Substitutions in a nanobody against a Trypanosoma cruzi calpain-like protein

The starting design is a 118-residue nanobody that sits across loops and neighbouring strands of a putative calpain-like cysteine peptidase from Trypanosoma cruzi, using all three of its binding loops (CDRs) and part of its framework. Structures and outcomes here are computed: stronger and weaker describe predicted interfaces, with no affinity measured.

Target sequence: MGCGASSRPYVDYRNGKPNFKGDEIVRGFDEGNGLLFRIVNNKKRRWAYYNDTTEYEMHVKVTFSEDCNVRALGRTHLQKLESGEYLATIVVHPCETEMFIEGRVNGFQAKMDAVPTDRYKHRRRRRKGGCCS

Starting nanobody: QVQLVESGGGLVQAGGSLRLSCAASGSLSSFLYIGWYRQAPGKERELVAAIIPLFGSTYYADSVKGRFTISRDNAKNTVYLQMNSLKPEDTAVYYCAARDEPSRELYWGQGTQVTVSS

Predicted starting complex, target first:
């Protein structure tokens, strides 16, 4: 299912669609089609992550510089480090979209790890919104 | 249909070593990943180590990093788990598991018992 040639980013998702619309999409990995996608809505200052795999859970770790002003959304864990930076973490399960953070972002560094999982139960999820229909 | 057959489990003293083997019925390259889970009595099954062909890499749980090494022999369609410096808390049934790419199903072996005595 390809995105039309609309005015904005196109990604050839293989297992569903993110359930969050943004104006910027950043691939998490060089491999595959990108596997994990950060969906950014710059007007609302919101980030989400969409896991376009059936076989990995995605461990996302983003360190924001101390002059950022961000709050956690959804299941995101956010903590202030001794350095003054902010560490946001989340695990995005197969075929799911997770809201991540909202706020003003200046500098950050992201790290993503793909971890095999047996959690995906896909007999019906392929037809129910989100991943794997 | 994928078949996985484990071997190599047993009783070993703490500090000792064991090597598990998992023979697959088909090519290892057809898997999204293949590796080992373990389950101790009263605990949930946990992923211990896996080979992930797409990344050309391996995964290890923090509890076994530096002590366990996963490897493969493609000619024999076999995956190995070398377990060194074993601890009593490594006692569990170890299962070979593979995520098949075409079916996306996760297939399991029957398990092999590893018991580490102090």
């Amino acid at each position: 299912m390809g995105c039309g040639a609309s005015s904005r980013p196109y990604v050839d998702y293989r297992n569903g669609k993110p359930n969050f619309k943004g104006d910027e999409i950043v691939r998490g990995f060089d491999e595959g089609n990108g596997l994990l996608f950060r969906i950014v809505n710059n007007k609302k200052r919101r980030w989400a992550y969409y896991n376009d795999t059936t076989e990995y859970e995605m461990h996302v770790k983003v360190t924001f510089s101390e002059d950022c002003n961000v709050r956690a959304l959804g299941r995101t864990h956010l903590q202030k480090l001794e350095s003054g930076e902010y560490l946001a973490t989340i695990v995005v399960h197969p075929c799911e979209t997770e809201m991540f953070i909202e706020g003003r972002v200046n500098g950050f560094q992201a790290k993503m790890d793909a971890v095999p999982t047996d959690r995906y139960k896909h007999r019906r999820r392929r037809r129910k919104g989100g991943c794997c229909s | 249909q994928v078949q996985l057959v484990e071997s190599g489990g047993g009783l070993v003293q703490a500090g000792g070593s064991l090597r598990l083997s998992c023979a697959a019925s088909g090519s290892l390259s057809s898997f999204l990943y293949i590796g080992w889970y373990r389950q101790a009595p009263g605990k949930e099954r946990e992923l211990v180590a896996a080979i992930i062909p797409l990344f050309g890499s391996t995964y290890y749980a923090d509890s076994v990093k530096g002590r366990f090494t996963i490897s493969r022999d493609n000619a024999k369609n076999t995956v190995y788990l070398q377990m060194n410096s074993l601890k009593p808390e490594d006692t569990a049934v170890y299962y070979c598991a593979a995520r098949d790419e075409p079916s996306r199903e996760l297939y399991w072996g029957q398990g092999t018992q590893v018991t580490v005595s102090s």

Residues are numbered sequentially along each chain, without an antibody scheme. In CDR1, Leu32 and Tyr33 lie against target Glu55. CDR2 brings Ile52, Leu54, Phe55 and Tyr59 to a largely hydrophobic surface that includes target Phe29, Leu35, Tyr56 and Pro116. In CDR3, Arg99 meets target Glu55 and Thr117, while Arg104 reaches target Asn15 and Thr54. The nanobody's Tyr37, Leu106 and Trp108 gather around target Asp118.

The first mutant, Tyr59→Val in CDR2, makes the modelled interaction stronger. The tyrosine touches target Val115 and Pro116, whereas valine reaches only Pro116. Elsewhere, nanobody Ala50 comes against that proline and Tyr37 gains a hydrogen bond to the backbone of target Asp118, so the smaller side chain may let its neighbours settle closer. This becomes the working design, on which further mutants are built.

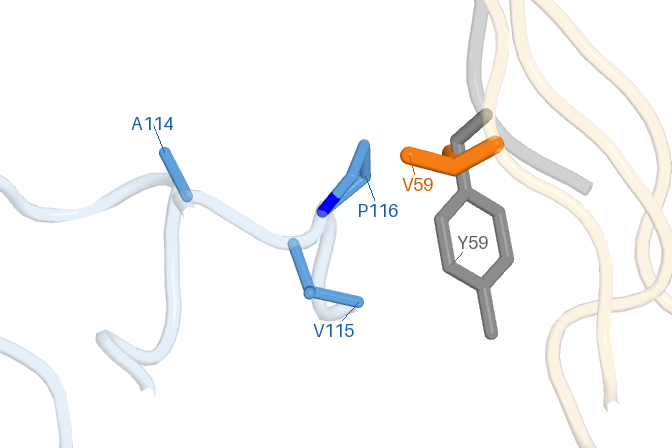
Tyr59→Val, with the old side chain gray, the new one orange, and target Ala114, Val115 and Pro116 blue. Only one of the repeated predictions is pictured each time, with dashes for its possible hydrogen bonds; the text counts only contacts that most of the models share.

With Tyr33→Phe + Leu106→Ala, the modelled interaction is much weaker. Tyr33 rests on target Glu55 and Pro116 and hydrogen-bonds to the Thr117 backbone, while Leu106 touches target Asp118. The mutant cannot be placed reliably, so its contacts are unknown. Losing the hydroxyl, shortening the leucine or both could be responsible.

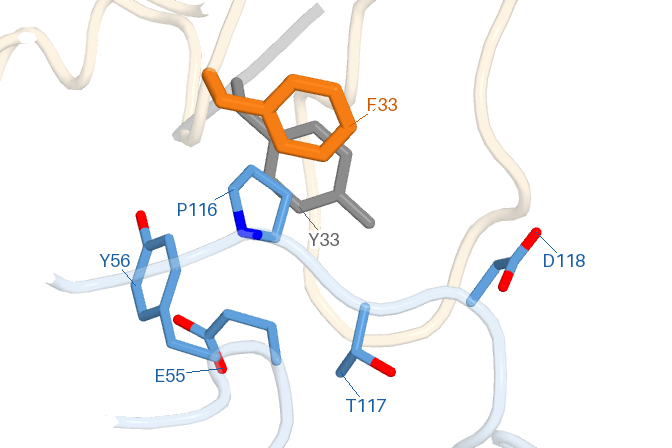
Tyr33→Phe beside target Glu55, Pro116 and Thr117.

Tyr33→Arg also greatly weakens the modelled interaction. A positive charge might seem suited to target Glu55, but no dependable binding arrangement emerges. A flexible arginine is probably a poor replacement for a ring lying against target Pro116.

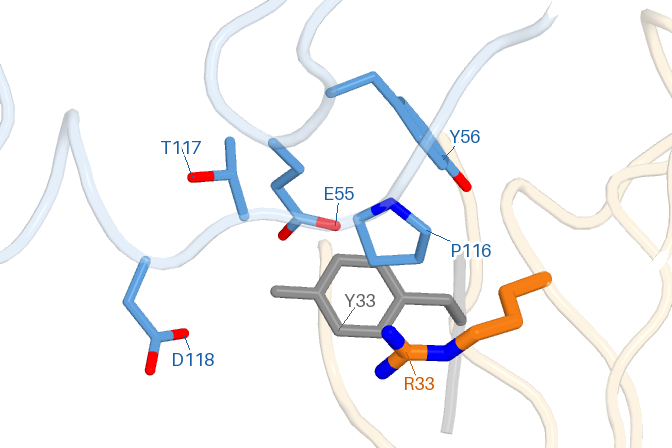
Tyr33→Arg with target Glu55, Tyr56 and Pro116.

Next door, Leu32→Tyr leaves the modelled interaction far weaker. In the working design, the leucine leans on target Glu55 and its backbone hydrogen-bonds to target Tyr56. Tyrosine adds bulk and a polar tip, but with the mutant's placement uncertain, the cause stays open.

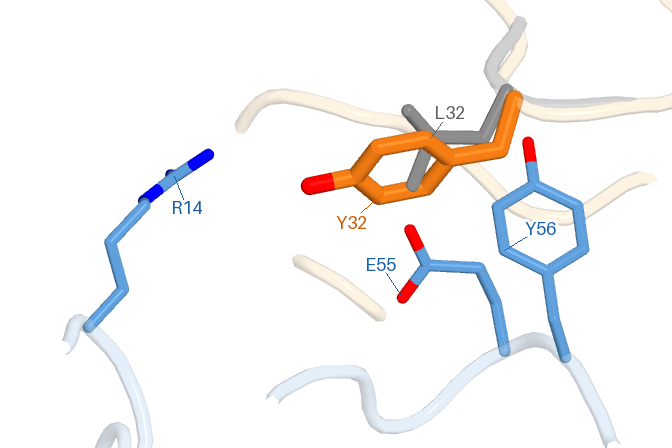
Leu32→Tyr overlaid on the earlier design's pose, near target Arg14, Glu55 and Tyr56.

Combining Tyr33→Arg + Leu54→Ile gives a much weaker modelled interaction and no trustworthy structure. Leu54 touches target Glu31 in the working design. Since the arginine causes a large loss alone, the pair says little about isoleucine.

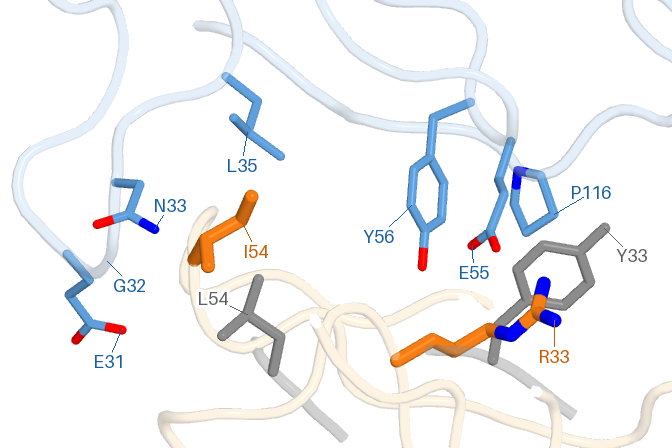
Tyr33→Arg + Leu54→Ile among target Glu31, Leu35, Glu55 and Pro116.

Leu32→Pro sharply weakens the modelled interaction. Proline restricts the backbone and lacks an amide hydrogen, which could disturb this loop's hydrogen bond to target Tyr56. No reliable model of the complex is available to confirm that.

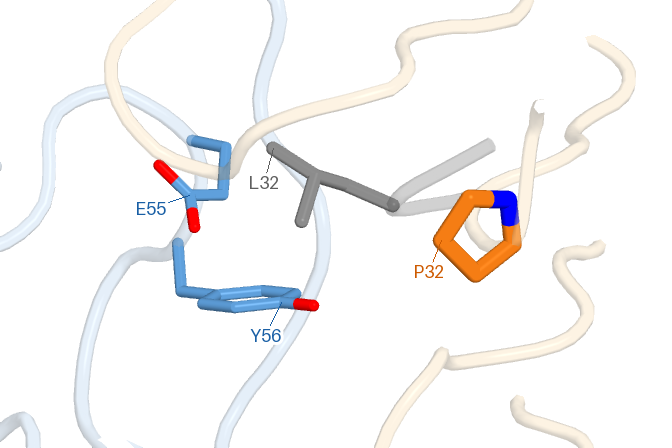
Leu32→Pro superimposed on the earlier design's pose, beside target Glu55 and Tyr56.

After Leu32→Tyr + Arg99→Glu, the modelled interaction is again far weaker, and the nanobody's position is unresolved. Arg99 lies against target Glu55 and hydrogen-bonds to the Thr117 backbone. Glutamate would bring like charges together, but Tyr32 is already costly alone, so the charge reversal cannot be judged separately.

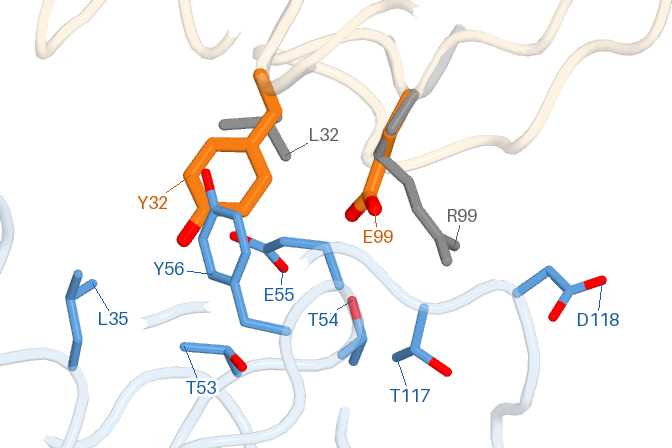
Leu32→Tyr + Arg99→Glu overlaid on the earlier design's pose, with target Glu55, Tyr56 and Thr117.

Arg99→Lys makes the modelled interaction much weaker despite keeping the charge. The new contacts cannot be read with confidence. Arginine's broad guanidinium group may span target Glu55 and the nearby backbone in a way that lysine's amine cannot.

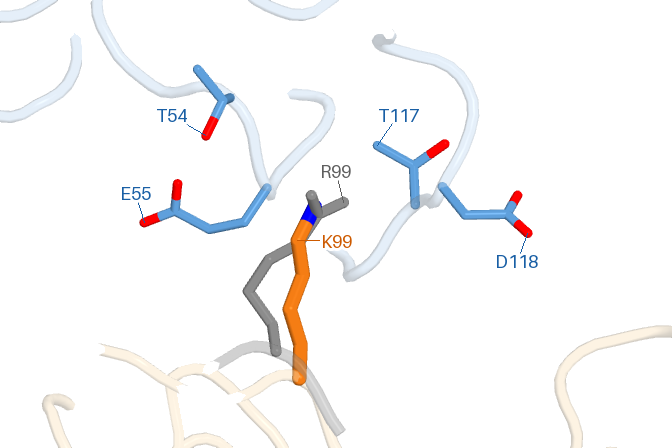
Arg99→Lys near target Thr54, Glu55 and Thr117.

In CDR2, Ile52→Val brings a large weakening of the modelled interaction. Isoleucine fits against target Tyr56 and Pro116, and the valine mutant has no well-defined placement. Only a methylene group is lost, which suggests that this hydrophobic spot needs to be filled closely.

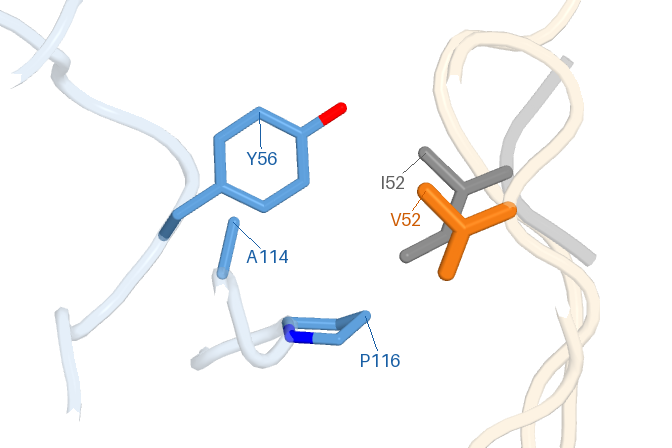
Ile52→Val with target Tyr56, Ala114 and Pro116.

With Leu32→Phe + Tyr33→Trp, the modelled interaction gets stronger. Phe32 keeps the contact with target Glu55 and the backbone hydrogen bond to Tyr56. Trp33 trades the hydrogen bond to target Thr117 for one to the Glu55 backbone, and touches Tyr56 as well as Glu55 and Pro116. Its indole offers a wider ring surface while retaining a hydrogen-bond donor, though this mutant cannot divide the credit. Both substitutions join Val59 in the working design.

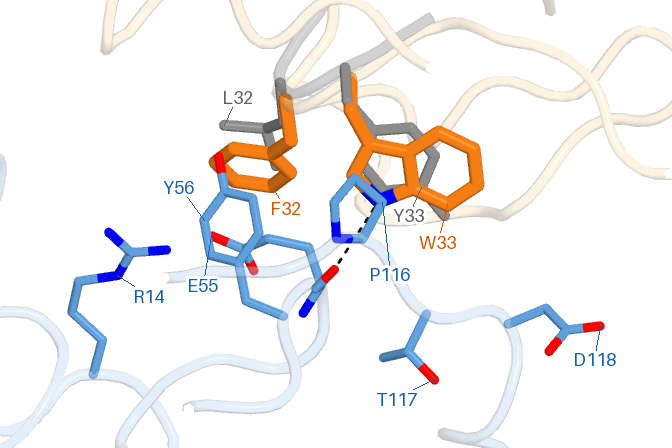
Leu32→Phe + Tyr33→Trp beside target Glu55, Tyr56, Pro116 and Thr117.

The reversion Phe32→Leu weakens the modelled interaction. Leucine still touches target Glu55, but the backbone hydrogen bond to target Tyr56 disappears, as does the contact between nanobody Trp33 and that tyrosine. Phe32 therefore contributes alongside Trp33, perhaps by positioning the loop, and it stays.

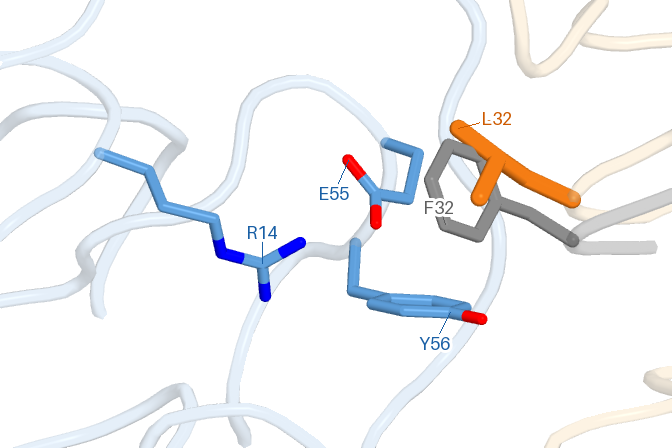
Phe32→Leu near target Arg14, Glu55 and Tyr56.

Ala50→Leu + Leu54→Asp produces a far weaker modelled interaction, without a credible docked structure. Leucine might crowd target Pro116 where alanine fits, and aspartate might be repelled by target Glu31 where Leu54 rests. Neither substitution is tested alone.

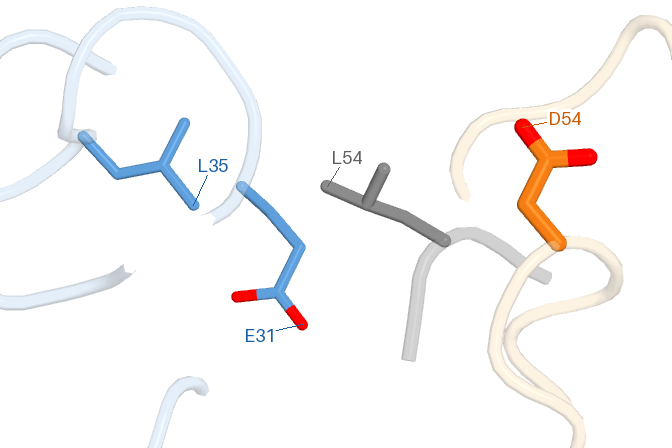
Leu54→Asp superimposed on the earlier design's pose, next to target Glu31 and Leu35.

Phe55→Leu strengthens the modelled interaction. The phenylalanine touches target Phe29, Glu31, Leu35, Tyr56 and Ala114, while leucine keeps only Phe29 and Glu31. Nanobody Ile52 now reaches target Ala114, hinting at a better fit for CDR2, although the contacts do not fully explain the gain. Leu55 enters the working design.

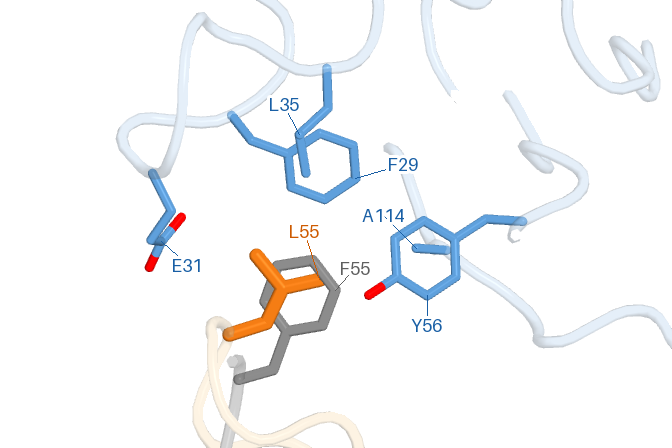
Phe55→Leu among target Phe29, Glu31, Leu35, Tyr56 and Ala114.

In CDR3, Arg104→Thr leaves the modelled interaction much weaker and the binding geometry uncertain. The arginine hydrogen-bonds to target Asn15, a loop residue that threonine is probably too short to reach.

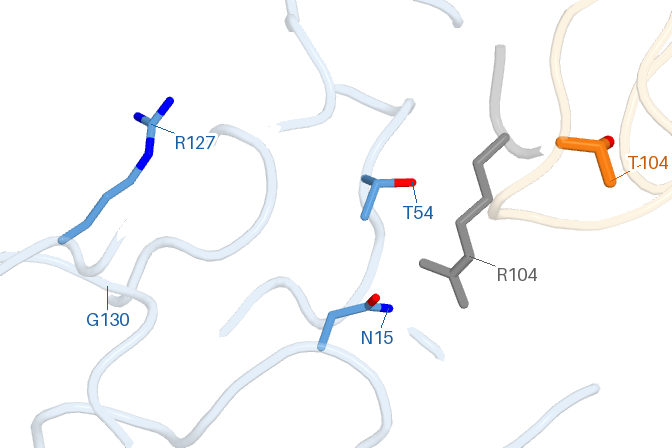
Arg104→Thr with target Asn15 and Thr54.

With Phe32→Lys, the modelled interaction becomes far weaker. Lysine keeps the contact with target Glu55 and the backbone hydrogen bond to Tyr56, and even adds a salt bridge to Glu55. The contacts do not explain the loss, though stripping water from the charged groups may cost more than their pairing returns.

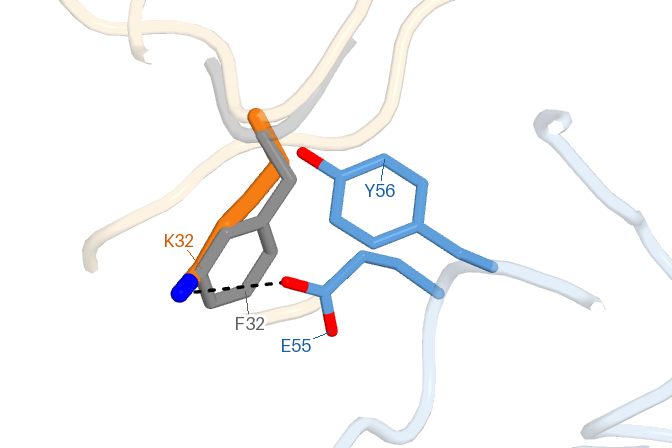
Phe32→Lys beside target Glu55 and Tyr56.

Leu54→Tyr + Arg104→Tyr greatly weakens the modelled interaction, and the mutant has no convincing placement. Rings replace both the leucine against target Glu31 and the arginine bonded to target Asn15. Losing that arginine is a plausible cause, given the threonine result, but Tyr54 could contribute too.

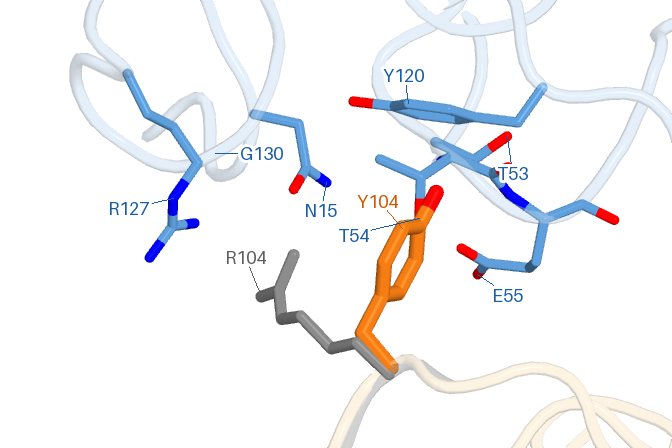
Arg104→Tyr overlaid on the earlier design's pose, near target Asn15, Thr54 and Tyr120.

The best design overall carries Leu32→Phe + Tyr33→Trp + Phe55→Leu + Tyr59→Val. Its modelled interaction is much stronger than the starting design's, and its interface is predicted with confidence. In this structure, nanobody Val59 touches both target Val115 and Pro116, and Arg99 hydrogen-bonds to the backbone of target Thr54.

Final nanobody: QVQLVESGGGLVQAGGSLRLSCAASGSLSSFFWIGWYRQAPGKERELVAAIIPLLGSTVYADSVKGRFTISRDNAKNTVYLQMNSLKPEDTAVYYCAARDEPSRELYWGQGTQVTVSS

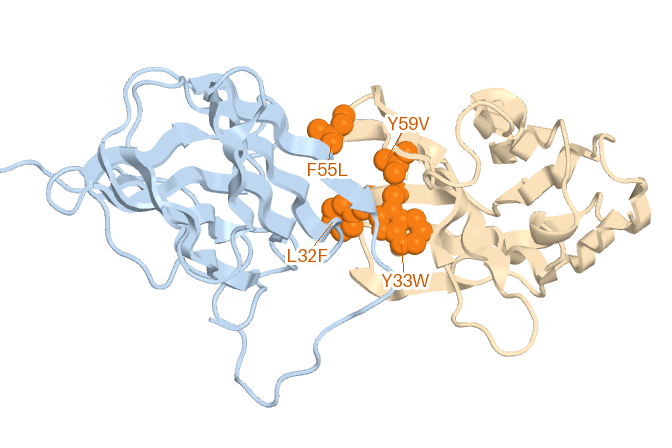
The final complex, with the target pale blue, the nanobody pale orange and the substituted side chains as orange spheres.

For this target, the predictions favor a binder that covers Glu55, Tyr56 and Pro116 with well-fitted aromatic and aliphatic side chains. In the nanobody, that means Phe32 paired with a hydrogen-bonding Trp33, and the full reach of Ile52. At positions 55 and 59, leucine and valine are preferred to the original rings. The predictions also favor keeping Arg99 beside target Glu55 and Arg104 within reach of target Asn15. Nanobody Ala50, Leu54 and the Tyr37, Leu106 and Trp108 group around target Asp118 remain in the interface, though none is tested alone.

The nanobody substitutions to avoid, on these predictions, are positive charges at 32 or 33, proline at 32, tyrosine at 32 (tried only beside Tyr33), valine at 52, lysine at 99 and threonine at 104. Although the site is acidic, shape and hydrogen-bond geometry appear to matter more than simply supplying the opposite charge.